Designing a minibinder against an archaeal DUF3303 domain-containing protein

A tryptophan stood out among the small hydrophobic side chains on the strands of the target, a DUF3303 domain-containing protein from Archaea. Those strands, with neighbouring helices and loops, formed the site for a helical minibinder of 93 residues.

Target sequence: MLFVLWYKFEPEHTHQVLELWKHFQFPSDVKVHNRYLLIGRHMSVAVFEAPDERSILKITAPFSSYGVAHVAPAMSLEEAIKTTW

Starting binder: SEEEERDVEQMEGVLREAARKHPNDPRPVAILVYAFLRILEEDGNVRAGREVVLRAFDIAETYPPEARKELKAVLTFLLAKFNRLVAEQEARQ

This is the structural model for those sequences.
């Protein structure tokens, strides 16, 4: 299933987040399509395929001390689109 | 504003890189646009959000016909939403 994650971190934690980002490895059952770090906005964004919530938790858990992660599946985008039709 | 312009340019750059990396699959760009629009809407930057959608229409032209059509369908929906949000914001000013 395809997901997008965006993660907002506190500016004072920028160094810690950069170090985590530098060394972070996605779980082996996750296919990463894209990952980006928007330093000036104190955000990161990733697009990936994951089999279940345990793989998503392995992605989000290391960063939880420094900010807030948001995850949305591709199904949520289809639901949002339906409200306009 | 200069901050909104930097946001749009940075987000466009991400979208173009995603399109280059996955030239036959519009899904990464579509879901990235969705995420960027949620971010910008949450910040109240609805004009920047509309501009990101317009930039994504240009990026859609880089796809093969089937993928381009799928992406444009998503973008048309999102543009309609953000045109309404911009109109509402302007009415309050």
């Amino acid at each position: 299933m395809l997901f997008v994650l965006w993660y907002k971190f506190e500016p004072e934690h920028t160094h810690q987040v950069l170090e985590l980002w530098k060394h972070f490895q996605f779980p082996s059952d996750v296919k990463v399509h894209n990952r980006y770090l928007l330093i000036g906005r104190h955000m990161s964004v990733a697009v990936f395929e994951a089999p279940d919530e345990r793989s998503i938790l392995k992605i989000t858990a290391p960063f939880s001390s420094y900010g807030v992660a948001h995850v949305a599946p591709a199904m949520s985008l289809e639901e949002a689109i339906k409200t306009t039709w | 504003s200069e901050e909104e312009e930097r946001d749009v340019e940075q987000m466009e750059g991400v979208l173009r890189e995603a399109a280059r990396k996955h030239p036959n699959d519009p899904r990464p760009v579509a879901i990235l646009v969705y995420a960027f629009l949620r971010i910008l809407e949450e910040d109240g930057n609805v004009r920047a959000g509309r501009e990101v959608v317009l930039r994504a229409f240009d990026i859609a032209e880089t796809y093969p016909p089937e993928a381009r059509k799928e992406l444009k369908a998503v973008l048309t929906f999102l543009l309609a939403k953000f045109n309404r949000l911009v109109a509402e914001q302007e009415a309050r000013q």

All structures and binding effects were computed with a model rather than measured. Each mutant was made from, and compared with, the best design so far, called the parent sequence.

(1) The first mutant combined E17R and D43P. In the parent sequence, E17 lay against target Y36, and D43 formed a salt bridge with target R41. Predicted affinity worsened, and both mutations were dropped. The mutant could not be placed reliably on the target. Proline removes the charge and can disrupt a helix, but its effect could not be separated from the charge reversal at binder position 17.

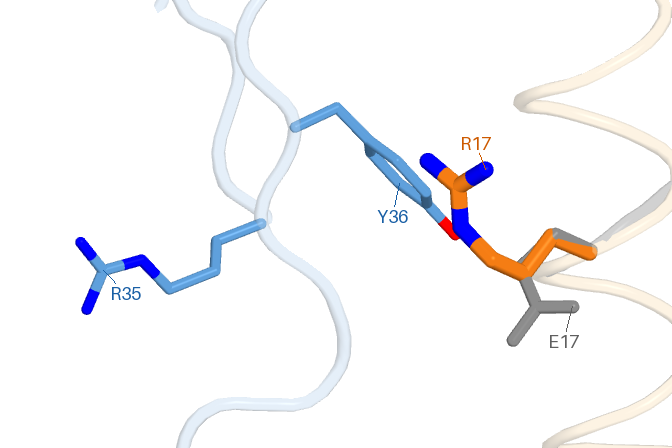
E17R overlaid on the parent's pose near target R35 and Y36, with the old side chain gray, the new one orange and target residues blue. Only one of the repeated predictions is pictured each time, with dashes for its possible hydrogen bonds; the discussion ignores those that don't recur across predictions.

(2) I31A shortened a side chain in the binder's second helix that touched target F3, V4, V47 and A74. Set against the parent sequence, this mutant was predicted to bind far more strongly, and it became the new parent. A31 retained the contact with target V4. Elsewhere, binder Y34 reached target W6, binder F36 reached target V45, and binder D43 paired with target K8, although binder A35 lost target V4. Isoleucine had probably held the helix too far from the strands.

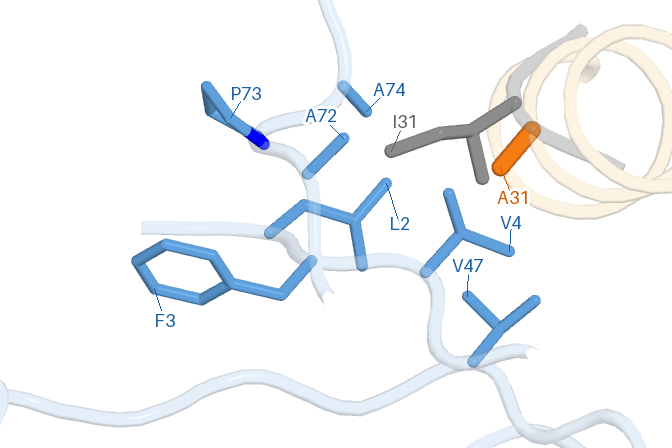
I31A among target residues including F3, V4, V47 and A74.

(3) M11I replaced a methionine in the binder's first helix that only grazed target R41. In short, the prediction was far worse, and methionine stayed. No dependable binding geometry emerged. So slight a contact did not explain the loss, though a rigid, branched side chain may have fitted the helix poorly.

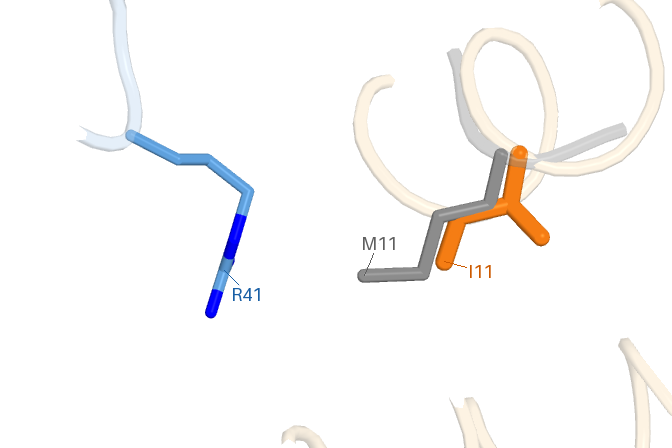
M11I beside target R41.

(4) E17D shortened the acidic residue that rested on target Y36 and, in this parent, also hydrogen-bonded to it. Modelled affinity improved, and the mutation was carried forward. D17 kept both interactions, while binder K21 lost a hydrogen bond to the backbone of target H33. The contacts offered no clear reason for the gain, although a shorter side chain may cost less to immobilize.

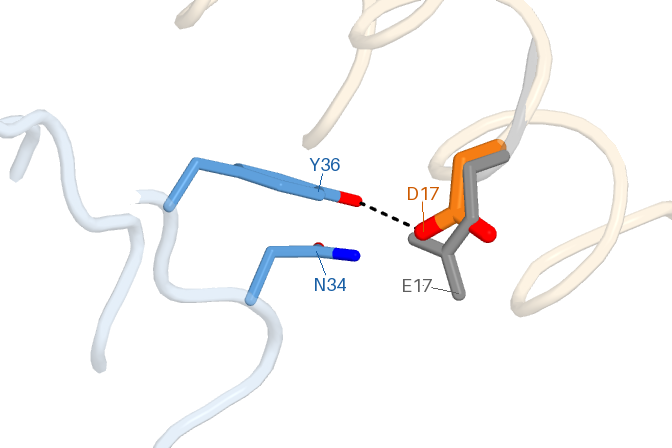
E17D beside target N34 and Y36.

(5) L37A trimmed a second-helix leucine that had no consistent contact with the target. The mutant was predicted to bind about as well as the parent sequence, which was retained. Alanine made no lasting contact either, suggesting that the position contributed little in this setting.

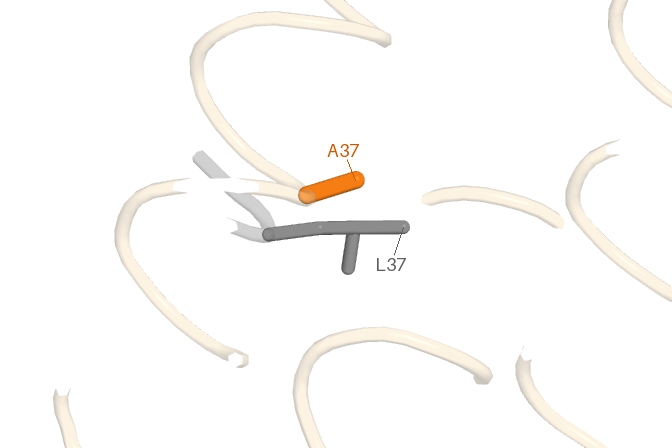
L37A, with no target residue near enough to be drawn.

(6) A31G was paired with F77S. Binder A31 sat against target V4 and V47, while F77, in the binder's fourth helix, covered target I81 and T84. In a word, the prediction was worse, and neither mutation was kept. G31 only brushed target V4 and A74, and S77 held only target I81. Both mutations removed nonpolar surface, and glycine also tends to loosen helices, so either could have been responsible.

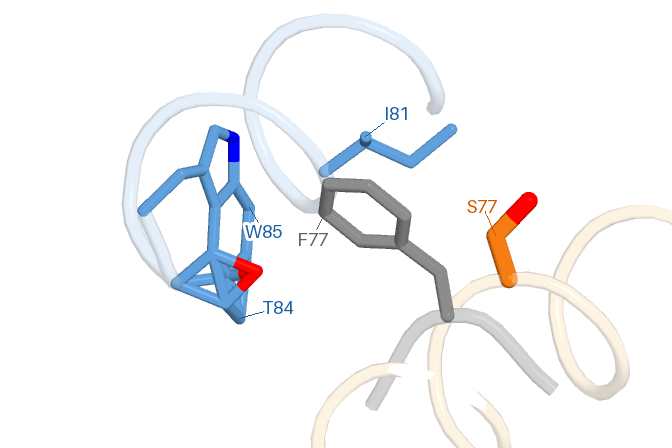
F77S near target I81, T84 and W85.

(7) F36T put a small polar residue in place of a ring that rested on target V45. Computed affinity declined, so phenylalanine remained. T36 had no stable partner on the target. Binder L32 gained target N34, but binder D7 no longer lay against target R41, and binder D43 lost its salt bridge to target K8. The ring probably both covered a hydrophobic patch and steadied the nearby charge pairs.

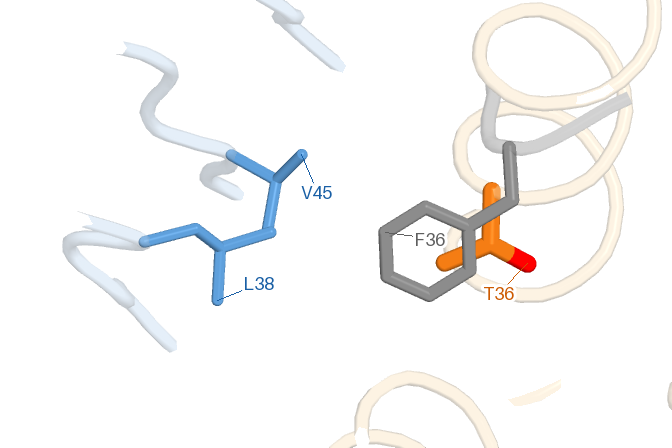
F36T near target L38 and V45.

(8) A35T came with V74A. Binder A35 touched target W6, and binder V74 touched target L77 and I81. Compared with the parent sequence, the mutant was a far weaker predicted binder and was set aside. T35 contacted target V4 and W6, whereas A74 kept only target L77. The binder shifted, separating its A31, F36 and D43 from target V4, V45 and K8, respectively. Threonine may have wedged the surfaces apart, though V74A could also have contributed.

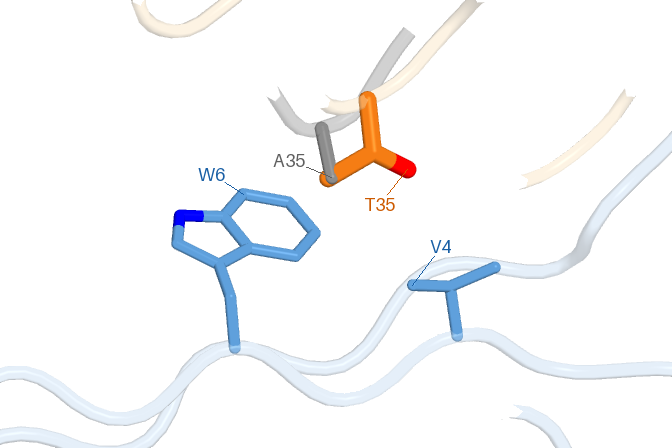
A35T beside target V4 and W6.

(9) A35W, made alone, put the largest side chain where the binder's alanine had met target W6. The computed verdict was far worse, and the parent sequence stood. The model found no convincing arrangement for the complex. Most likely, a space suited to a methyl group could not hold an indole ring.

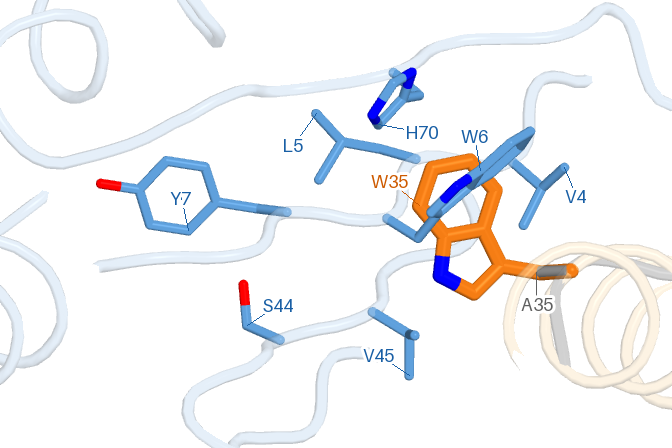
A35W overlaid on the parent's pose, with target residues including V4, W6, V45 and H70.

(10) R27E and F77N altered two separate contacts, that of binder R27 with target L2 and that of binder F77 with target I81 and T84. Predicted affinity fell sharply, and both were discarded. The binder's placement became uncertain. Arginine's long aliphatic stem and phenylalanine's ring can each cover hydrophobic residues, which the shorter, polar replacements probably did poorly. Their separate shares remained unknown.

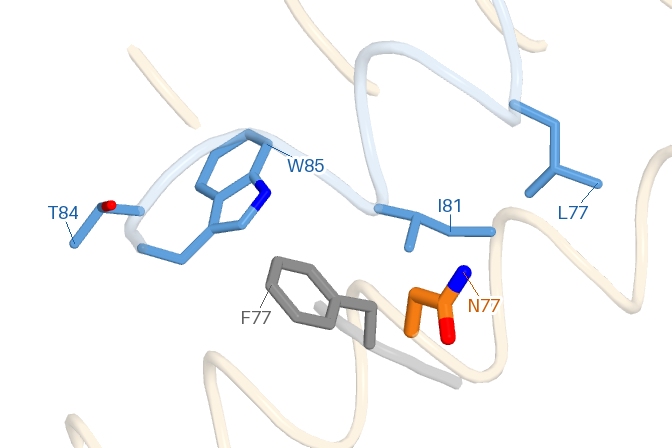
F77N near target L77, I81, T84 and W85.

(11) D7E was combined with L32P. Binder D7 lay against target R41 in a salt bridge, and binder L32 covered target V45 and V47. This mutant was expected to bind far more weakly than the parent sequence and went no further. It gave no trustworthy complex. Proline within the second helix was a plausible cause, since it lacks the backbone hydrogen a helix needs, but D7E was never tested alone.

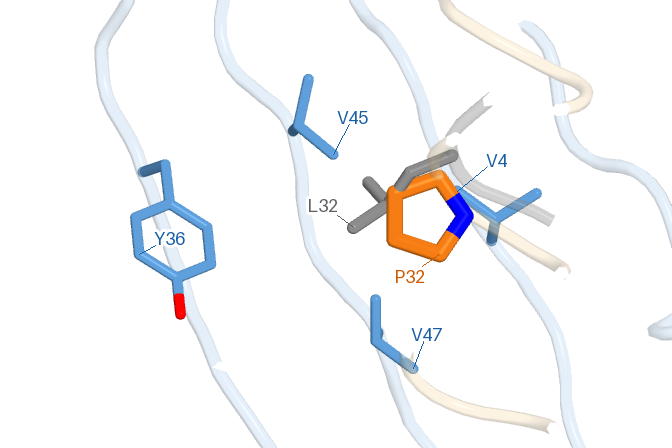
L32P near target V4, Y36, V45 and V47.

(12) A35E placed an acidic side chain at the binder position facing target W6. Put briefly, the prediction was much worse, and alanine stayed. No reliable binding mode was found. Burying a charge among nonpolar residues is costly, but size was the simplest common explanation, because threonine, tryptophan and glutamate are all larger than alanine.

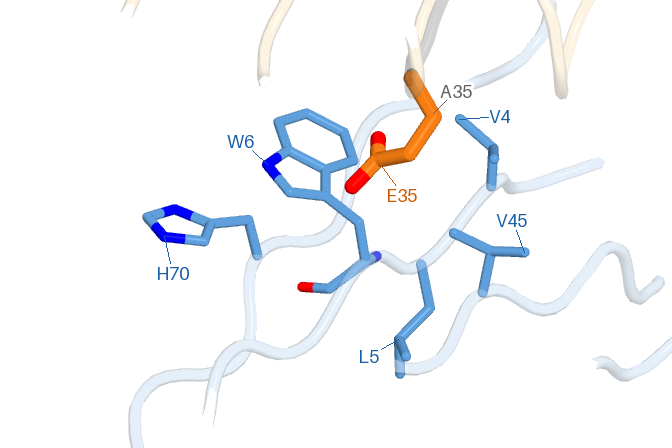
A35E overlaid on the parent's pose, with target residues including V4, W6 and V45.

(13) P28L replaced a proline early in the second helix that lightly touched target N34 and V47. Modelled affinity dropped, and proline was retained. L28 contacted target H33 and V47, and binder A35 regained target V4. However, binder A18 and H22 lost their backbone-mediated hydrogen bonds with target Y36 and H33, respectively, and binder L32 lost target V45. The added bulk apparently displaced interactions worth more than those it supplied.

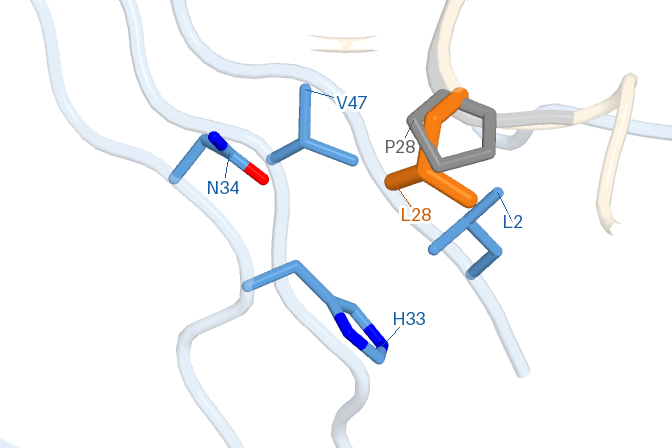
P28L near target L2, H33, N34 and V47.

(14) D7S and R27S introduced two serines, replacing the salt-bridge partner of target R41 and the arginine lying on target L2. Against the parent sequence, the mutant was a far weaker binder in the model, and it was dropped. Its position on the target was unresolved. Serine was probably too short to preserve either contact, although the pairing left open which mattered more.

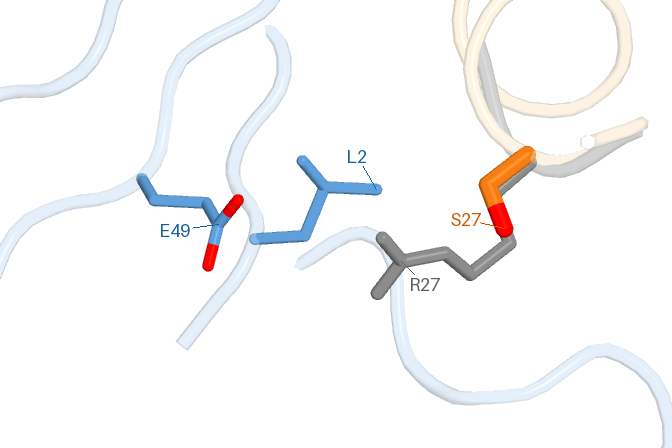
R27S overlaid on the parent's pose near target L2 and E49.

(15) L37A was tried again, now with F77L. Binder L37 had no regular target partner, and binder F77 touched target I81 and T84. In a word, the prediction was better, and both mutations entered the parent sequence. Binder L77 met target E78, I81 and K82, while binder A37 and R38 both reached target W85. Binder Y34 also gained target I81, and binder L32 gained target Y36. Since L37A alone had been neutral, the gain appeared to require F77L, either by itself or in cooperation. The two smaller, still nonpolar residues may have made room for the target's terminal tryptophan.

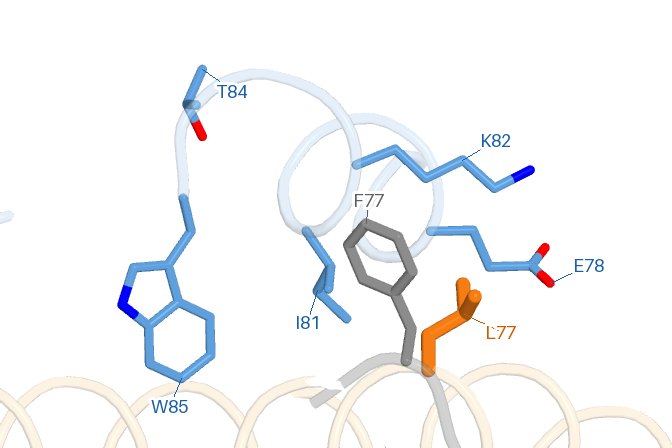
F77L near target E78, I81, K82, T84 and W85.

(16) A18S added a hydroxyl to a first-helix residue whose backbone hydrogen-bonded to target Y36. Predicted affinity was essentially maintained, and the parent sequence was left unchanged. S18 kept that bond and added one to target N34, which binder L32 also now touched. The new hydrogen bond may only have repaid the cost of removing water from its partners.

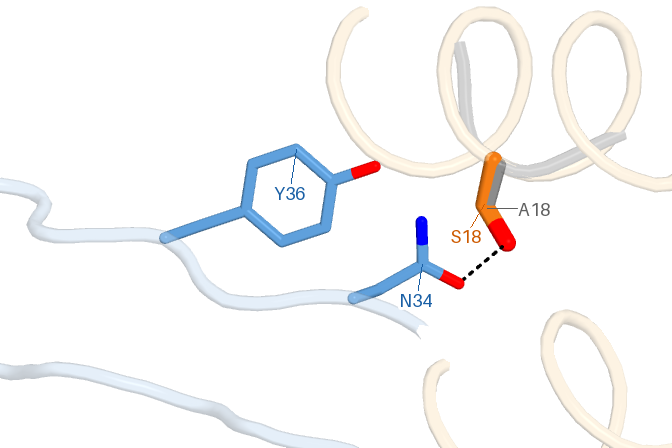
A18S beside target N34 and Y36.

The best design overall was mutant 15, which carried E17D, I31A, L37A and F77L. It was predicted to bind far more strongly than the starting binder, and its interface was modelled with confidence.

Final binder: SEEEERDVEQMEGVLRDAARKHPNDPRPVAALVYAFARILEEDGNVRAGREVVLRAFDIAETYPPEARKELKAVLTLLLAKFNRLVAEQEARQ

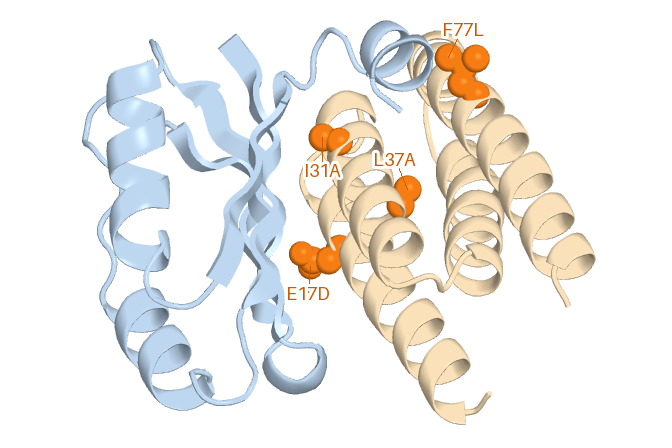
The whole final complex, with the target pale blue, the binder pale orange and side chains that differ from the start shown as orange spheres.

The predictions favored a second helix lying close against the target's strands, with alanine at binder positions 31 and 35 facing target V4, V47 and W6. Around these alanines, the larger binder residues L32, Y34, F36 and I39 covered hydrophobic surface that included target W6, M43, V45 and V47. Leucine at binder position 77, together with alanine at 37, suited the region around target I81 and W85. In the final model, binder E41, L78, K81 and F82 also gathered around that tryptophan.

At the edges, the favored design kept acidic residues at binder positions 7 and 43 for target R41 and K8, aspartate at 17 for target Y36, histidine at 22 for target H33 and N34, and a long arginine at 27 over target L2. The predictions argued against extra bulk at binder positions 28, 31 and 35, isoleucine at 11 and threonine at 36. With less certainty, because the mutations came in pairs, they also argued against new prolines or glycine in the second helix and small polar residues at binder positions 7, 27 and 77.